An isoleucine on an exposed helix sits at the heart of this site, with a leucine nearby and charged side chains around the rim. The target is TsaB from Candidatus Woesebacteria, the dimerization subunit of the tRNA threonylcarbamoyltransferase complex, and the binder is a helical miniprotein of 71 residues.

Target sequence: MKLYIDTSNSQNIKIILDEEVFETQSHKNSSQFLLSFIDESLKKKKKKIRDIKSIEVNVGPGSFTGLRVGVSVANILGYELNIPVNGVDIKTKKYLNIKYE

Starting binder: SLSEEQKEIQEYGILRVKVLPILAKEGFSKEELLKRYKREKEEYEKYKKFFPEEVRKKFEEGFKEVEKALS

Predicted starting complex, target first:
């Protein structure tokens, strides 16, 4: 299963699990909230976090604060699950960076 | 105040700890979790003196959650 993360808008979280879209408005755009939202969305789809085999994350353009949230979570999941993020093997500890400043 | 590098170390460290209980309920073994817990605990102890008290509290809350998942 592929996970896509888009937090480029600081007021909104969008994820896609394979082809199913999950969105929510975020009043607290935080990495911990995004992680909880991913977990909840997996439960609704009756999937497990181990079922994720690749991650794609929006690295820009968009809100720097919002993008940092999505990139942070994608990096940590890629690292802990040992799966590629935007086609990059994260286990060598080079996390993806935001393209924006 | 913290440098941008120090902020990144704190944020990713807290996230790595916070993700562990989710991995536990999704079929990671206690051995896999203990290995990750020990790694994060050792790194935390190495850097905790450079963290503000609020950051240390977040780490310690996260570690307690992992410990419950390991028990």
């Amino acid at each position: 299963m592929k996970l896509y993360i888009d937090t480029s808008n600081s007021q909104n979280i969008k994820i896609i699990l394979d082809e199913e879209v999950f969105e929510t408005q975020s009043h607290k755009n935080s990495s911990q909230f995004l992680l909880s939202f991913i977990d909840e969305s997996l439960k609704k789809k009756k999937k497990k976090i181990r079922d994720i085999k690749s991650i794609e994350v929006n690295v820009g353009p968009g809100s720097f604060t919002g993008l940092r949230v999505g990139v942070s979570v994608a990096n940590i999941l890629g690292y802990e699950l040992n799966i590629p993020v935007n086609g990059v093997d994260i286990k060598t500890k080079k996390y993806l960076n935001i393209k924006y400043e | 105040s913290l440098s941008e590098e120090q902020k990144e170390i704190q944020e990713y460290g807290i996230l790595r700890v916070k993700v562990l209980p989710i991995l536990a309920k999704e079929g990671f073994s206690k051995e896999e979790l203990l290995k990750r817990y020990k790694r994060e605990k050792e790194e935390y102890e190495k850097y905790k003196k450079f963290f503000p008290e609020e950051v240390r509290k977040k780490f310690e809350e996260g570690f307690k959650e992992v410990e419950k998942a390991l028990s």

Every structure and outcome here comes from computation, and no affinity has been measured. Swaps always refer to the binder.

## Trial 1

Binder Leu15, in helix 1, rests against the target's Ser31, Ser72 and Ile76, while loop residue Gly27 grazes target Arg50. What does L15E/G27D do to the starting design?

Predicted affinity falls, and the binder has no reliable placement. Burying a carboxylate beside Ile76 is probably costly, though Asp27 may share the blame.

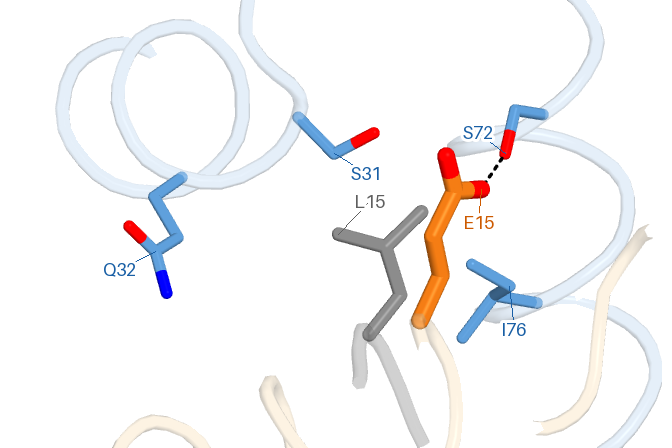
L15E near target Ser31, Gln32, Ser72 and Ile76, with the old side chain gray, the new one orange and target residues blue. Only one of the repeated predictions is pictured each time, with dashes for its possible hydrogen bonds; some don't hold up in repeat predictions, and the text doesn't count them.

## Trial 2

One turn along from Leu15 and its contact with target Ile76, binder Val19 meets the target's Leu35 and Ile76. How does L15I/V19T fare?

The pair lowers predicted affinity and leaves the binding position uncertain. Isoleucine branches closer to the backbone than leucine, and threonine adds a hydroxyl, so either could fit this nonpolar patch poorly.

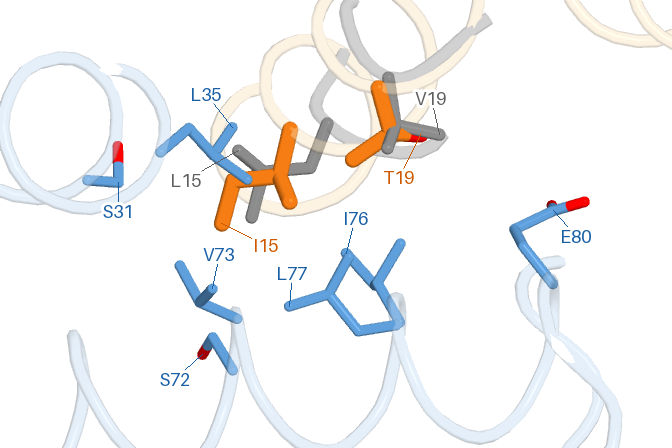
L15I/V19T among target residues including Leu35, Ser72 and Ile76.

## Trial 3

Binder Tyr12 lies across target Ser72, Asn75 and Ile76 and hydrogen-bonds to Asn75, while Gly27 just reaches target Arg50. What follows from Y12Q/G27E?

Predicted affinity drops, with no dependable model of the complex. Glutamine can form hydrogen bonds but lacks the ring's broad surface, which may matter more. The effect of Glu27 cannot be separated.

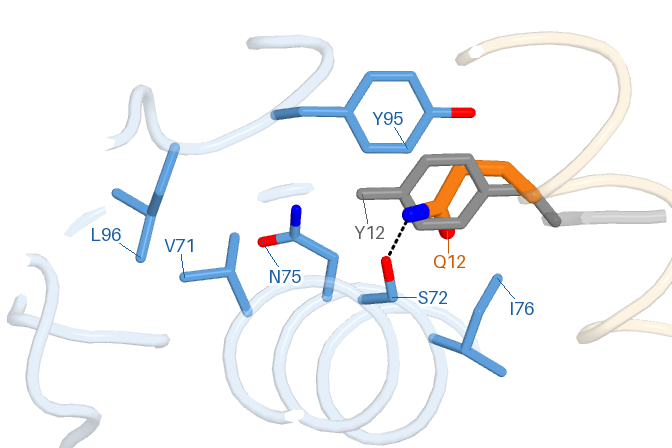
Y12Q beside target Ser72, Asn75, Ile76 and Tyr95.

## Trial 4

Binder Glu4 has no lasting target contact, and Phe28, in the loop, leans on target Arg50 and Leu81. What happens with E4P/F28E?

Predicted affinity rises, and both swaps are carried forward. Pro4 stays off the interface and Glu28 only brushes Arg50. Elsewhere, binder Leu15 reaches target Gln32, binder Ile22 meets target Ile49, and binder Glu26 gains a backbone hydrogen bond with Arg50. An acid may suit that arginine's surroundings, and proline may settle the start of helix 1, but neither is tested alone.

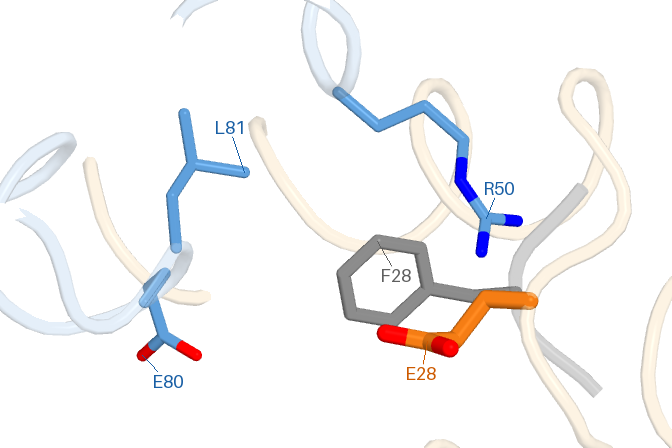
F28E with target Arg50, Glu80 and Leu81.

## Trial 5

In helix 1, Ile9 makes no steady contact, and Lys18 skims the target's Gln32 and Leu35. How does I9V/K18M compare with the best design so far?

It raises predicted affinity and becomes the best design so far. Met18 settles against Gln32 and Leu35, while Val9 stays clear of the target. Binder Leu23 gains contact with target Arg50 as the Glu26 backbone bond goes. Methionine, long and uncharged, plausibly covers Leu35 better than lysine does, although Val9 could contribute indirectly.

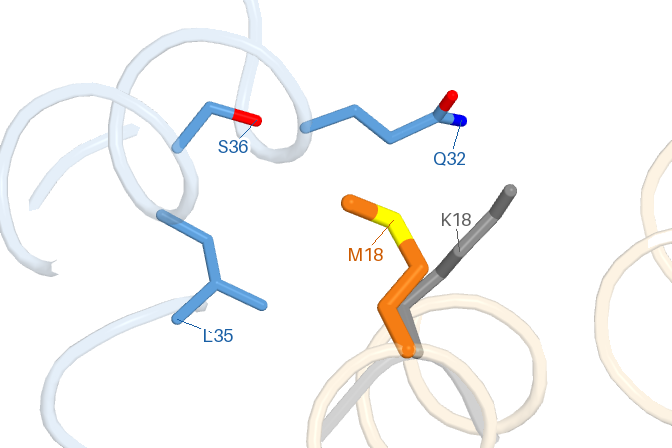
K18M next to target Gln32, Leu35 and Ser36.

## Trial 6

Binder Leu20 lightly touches target Glu80. Arg36, in binder helix 2, forms a salt bridge with Glu80 and a hydrogen bond to its backbone, but also lies near the like charge of target Arg50. What is the net effect of L20F/R36M?

Predicted affinity falls. Phe20 finds no steady partner, and Met36 hardly reaches Glu80. Losing the arginine's polar bonds probably outweighs both the relief from repulsion and a new hydrogen bond between binder Lys58 and target Gln32.

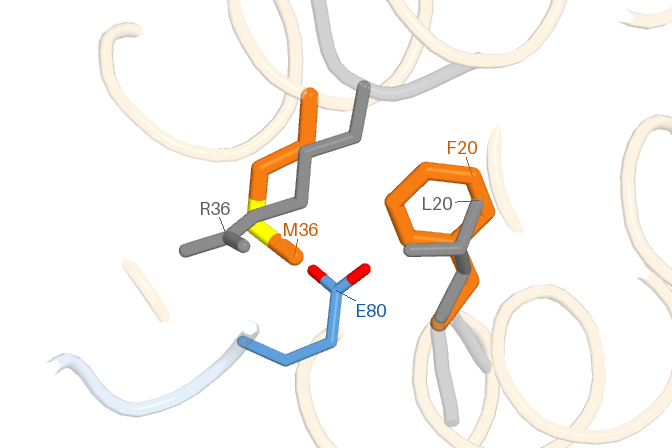
L20F/R36M around target Glu80.

## Trial 7

Binder Glu11 has a salt bridge to target Arg68 and a hydrogen bond to target Ser72, and Glu28 now pairs with target Arg50. Which way does E11F/E28F move the prediction?

Predicted affinity goes down. Phe11 lies against Arg68 and Ser72, and Phe28 against Arg50 and target Leu81. Binder Glu32 takes up a bridge to Arg50, but binder Met18 and Val19 leave target Leu35. The rim arginines seem better served by acids than by rings, in keeping with trial 4, though the two swaps are not separated.

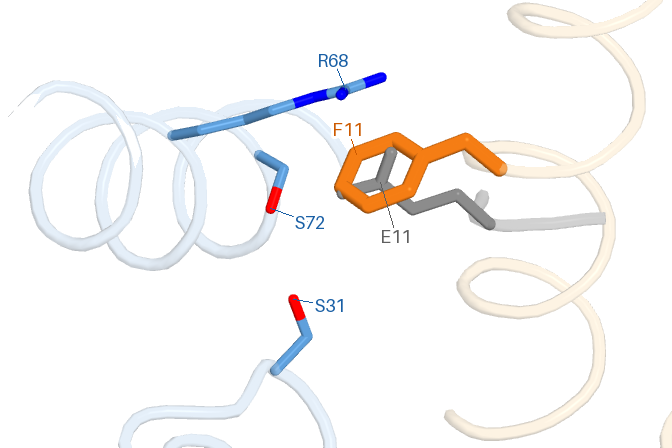
E11F with target Ser31, Arg68 and Ser72.

## Trial 8

Binder Leu15 now nestles among target Ser31, Gln32, Ser72 and Ile76, and Leu23 contacts target Arg50. What comes of L15R/L23F?

Predicted affinity falls sharply, and the binder cannot be placed with confidence. A long, charged side chain in the middle of the interface is the likelier cause, but Phe23 might also crowd the edge.

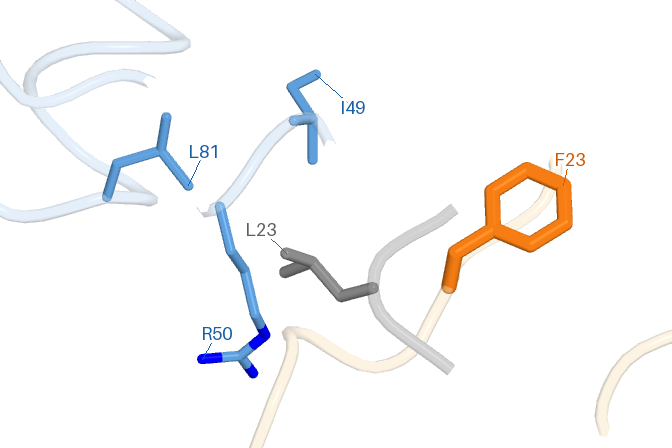
L23F laid onto the earlier design's pose, near target Ile49, Arg50 and Leu81.

## Trial 9

Binder Tyr12 touches target Ser72, Asn75, Ile76 and Tyr95, with its hydrogen bond to Asn75 intact. Binder Glu40 sits close to another acid, target Glu80. How does Y12F/E40Q turn out?

The result is a fall in predicted affinity. Phe12 keeps only Ile76 and Tyr95, and Gln40 grazes Glu80. The salt bridges from binder Glu11 and Glu28 disappear, while binder Arg16 gains one to Glu80. The tyrosine hydroxyl may help hold helix 1 in position, and its loss could mask any benefit from Gln40.

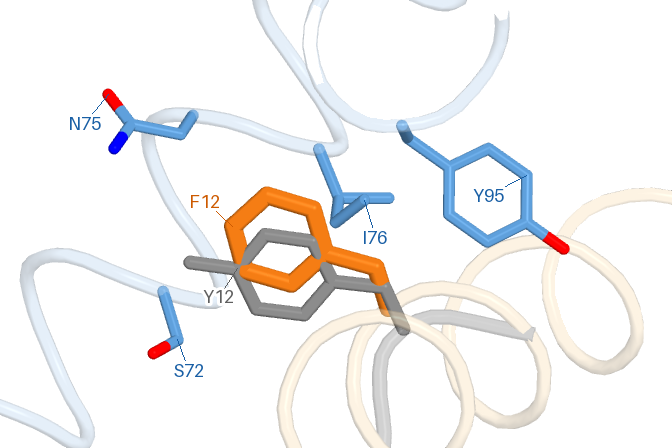
Y12F against target Ser72, Asn75, Ile76 and Tyr95.

## Trial 10

Binder Arg39 lies on target Tyr79 and bridges to target Glu80, while binder Glu43 brushes target Lys93. R39K/E43D preserves both charges, so what happens?

Predicted affinity falls. Neither new side chain holds a steady target contact. Both are shorter than those they replace, which suggests that reach and shape matter here as well as charge.

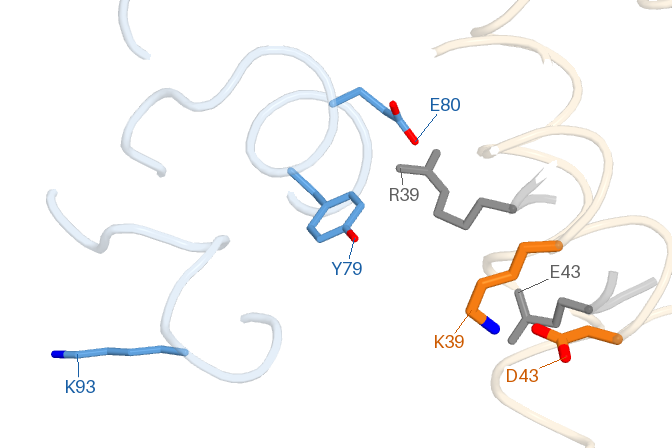
R39K/E43D near target Tyr79, Glu80 and Lys93.

## Trial 11

Ser29, in the binder's loop, has no regular target partner, and Glu40 still lies near the like charge of target Glu80. What does S29D/E40Q bring?

Predicted affinity rises by a wide margin, making this the best design so far. Neither new residue contacts the target steadily. The salt bridge from binder Arg39 to Glu80 gives way to one from binder Arg16, which leaves target Tyr79. Binder Leu15 also reaches target Leu35, and binder Glu11 settles on target Ser72.

Removing repulsion near Glu80 is a plausible reason. However, E40Q is also part of the losing pair in trial 9, so either Y12F hides its benefit there or Asp29 matters here, perhaps by stabilizing the start of helix 2.

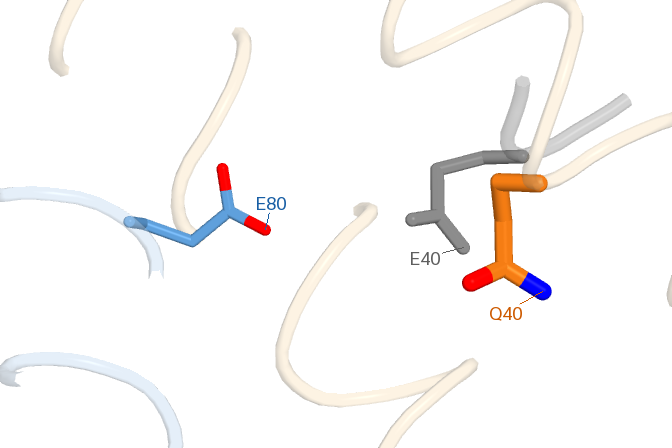
E40Q and target Glu80.

## Trial 12

Binder Leu15 is now surrounded by target Ser31, Gln32, Leu35, Ser72, Val73 and Ile76, whereas Lys41 is off the interface. Where does L15T/K41R lead?

It brings a large fall in predicted affinity, and the binder shifts. Thr15 hydrogen-bonds to Ser31 but no longer reaches Gln32 or Leu35, and binder Arg16 loses target Glu80. Arg41 makes no steady contact. Threonine is probably too short and polar to fill the space that leucine occupies.

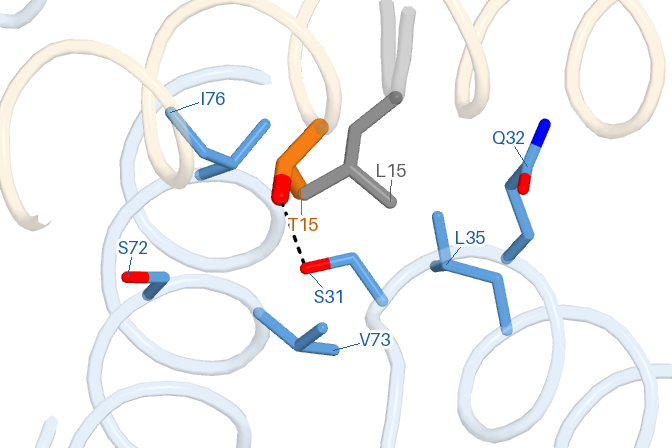
L15T amid target Ser31, Gln32, Leu35, Ser72, Val73 and Ile76.

## Trial 13

Binder Tyr12 still covers target Ser72, Ile76 and Tyr95 and bonds to target Asn75. Lys58, in binder helix 3, hydrogen-bonds to target Gln32. What is expected of Y12N/K58S?

Predicted affinity drops steeply. Asn12 touches only Ile76, and Ser58 has no steady partner. Both losses may count, and the result adds to the impression that position 12 benefits from a ring and a hydroxyl together.

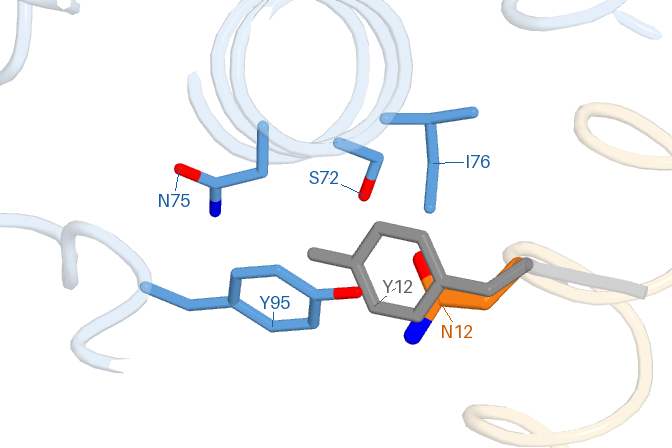
Y12N with target Ser72, Asn75, Ile76 and Tyr95.

## Trial 14

Neither Glu43 in binder helix 2 nor Glu54 in helix 3 now has a lasting target contact. What does reversing their charges with E43K/E54K do?

Predicted affinity falls a long way. The lysines also stay off the target, while binder Arg16 exchanges its bridge to target Glu80 for a hydrogen bond to target Tyr95. Contacts at the swapped positions do not explain the loss, and the change in overall charge is only a possible cause.

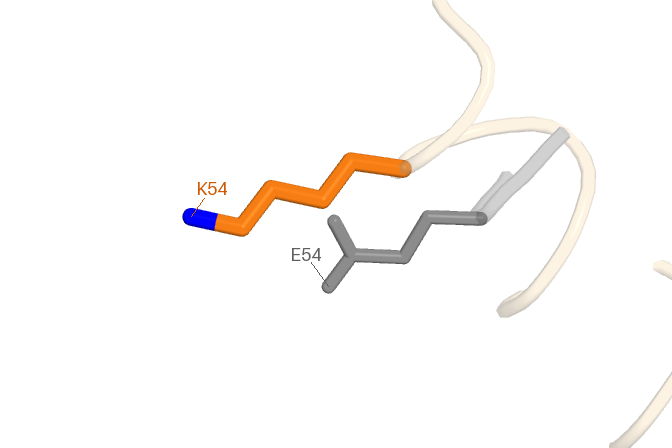
E54K, with no target residue close enough to be drawn.

## Trial 15

Binder Leu15 spans the gap between target Leu35 and Ile76, and Glu28 forms a salt bridge with target Arg50. How does the design respond to L15W/E28Y?

Predicted affinity plunges, and no trustworthy arrangement of the complex emerges. Tryptophan is hydrophobic but probably too bulky for this space, and tyrosine cannot supply the charge that pairs with Arg50.

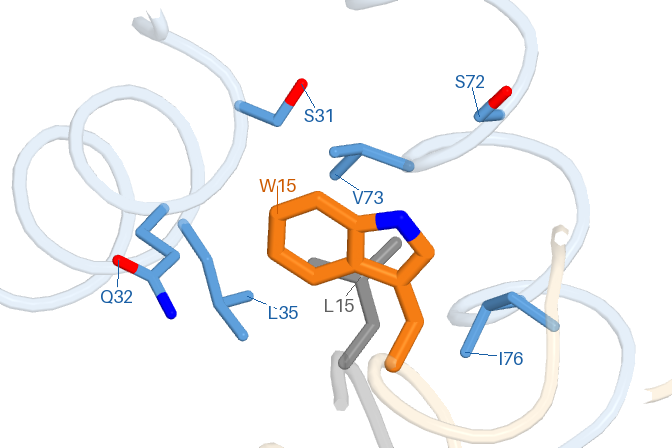
L15W among target residues including Leu35, Ser72, Val73 and Ile76.

## Trial 16

Binder Arg16 runs along target Ile76 and bridges to target Glu80, while Leu23 touches target Ile49. What results from R16Y/L23I?

There is a steep fall in predicted affinity. Tyr16 lies against Ile76, Glu80 and target Tyr79, and Ile23 meets target Leu81 instead of Ile49. The ring's packing seems a poor substitute for the salt bridge, though the changed fit at position 23 may also cost something.

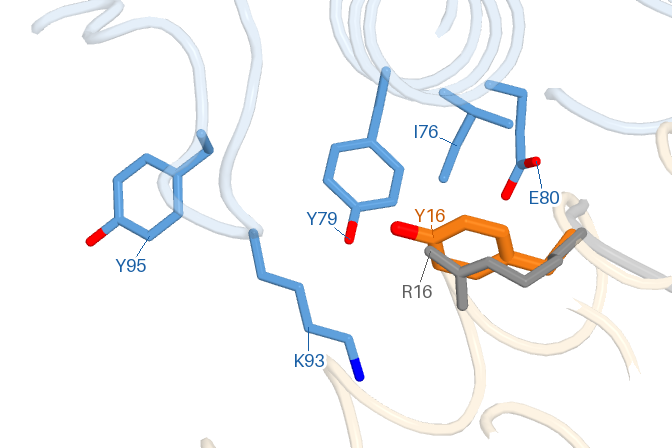
R16Y near target Ile76, Tyr79, Glu80, Lys93 and Tyr95.

## The design and its interface

The overall best is the design from trial 11. It carries E4P/I9V/K18M/F28E/S29D/E40Q, and its predicted affinity is far above that of the start, with a confidently modelled interface.

Final binder: SLSPEQKEVQEYGILRVMVLPILAKEGEDKEELLKRYKRQKEEYEKYKKFFPEEVRKKFEEGFKEVEKALS

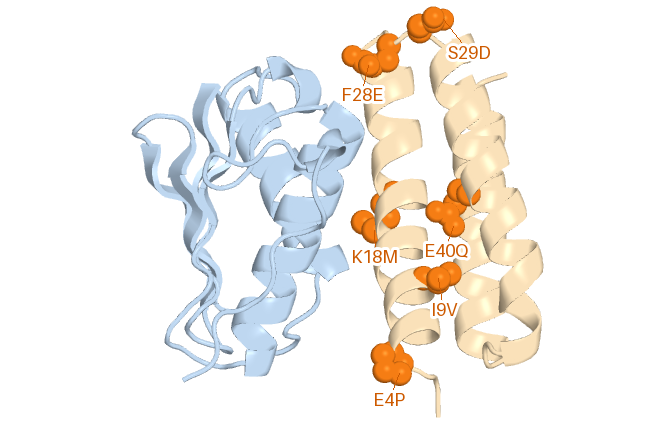
The whole final complex, with the target pale blue, the binder pale orange and the side chains that differ from the start as orange spheres.

Because the swaps come in pairs, preferences at single positions are inferences. The predictions favor a binder whose first helix lays a closely fitted nonpolar strip over target Leu35 and Ile76. Leucine at binder position 15 is its center, supported by Met18 and Val19, with Ile22 and Leu23 extending to target Ile49. Tyrosine at position 12 supplies both a broad ring and a hydrogen bond to target Asn75.

Around that strip, the predictions favor complementary charges: binder Glu11 for target Arg68, binder Glu28 for target Arg50, and binder Arg16 and Arg36 for target Glu80, with a neutral residue at binder position 40. They disfavor charged, bulky or beta-branched replacements for Leu15, trimming Tyr12, shortening binder Arg39 and Glu43 together, and trading salt bridges for uncharged packing. Turning the binder's Glu43 and Glu54 into lysines is also disfavored, even though neither holds a steady contact with the target.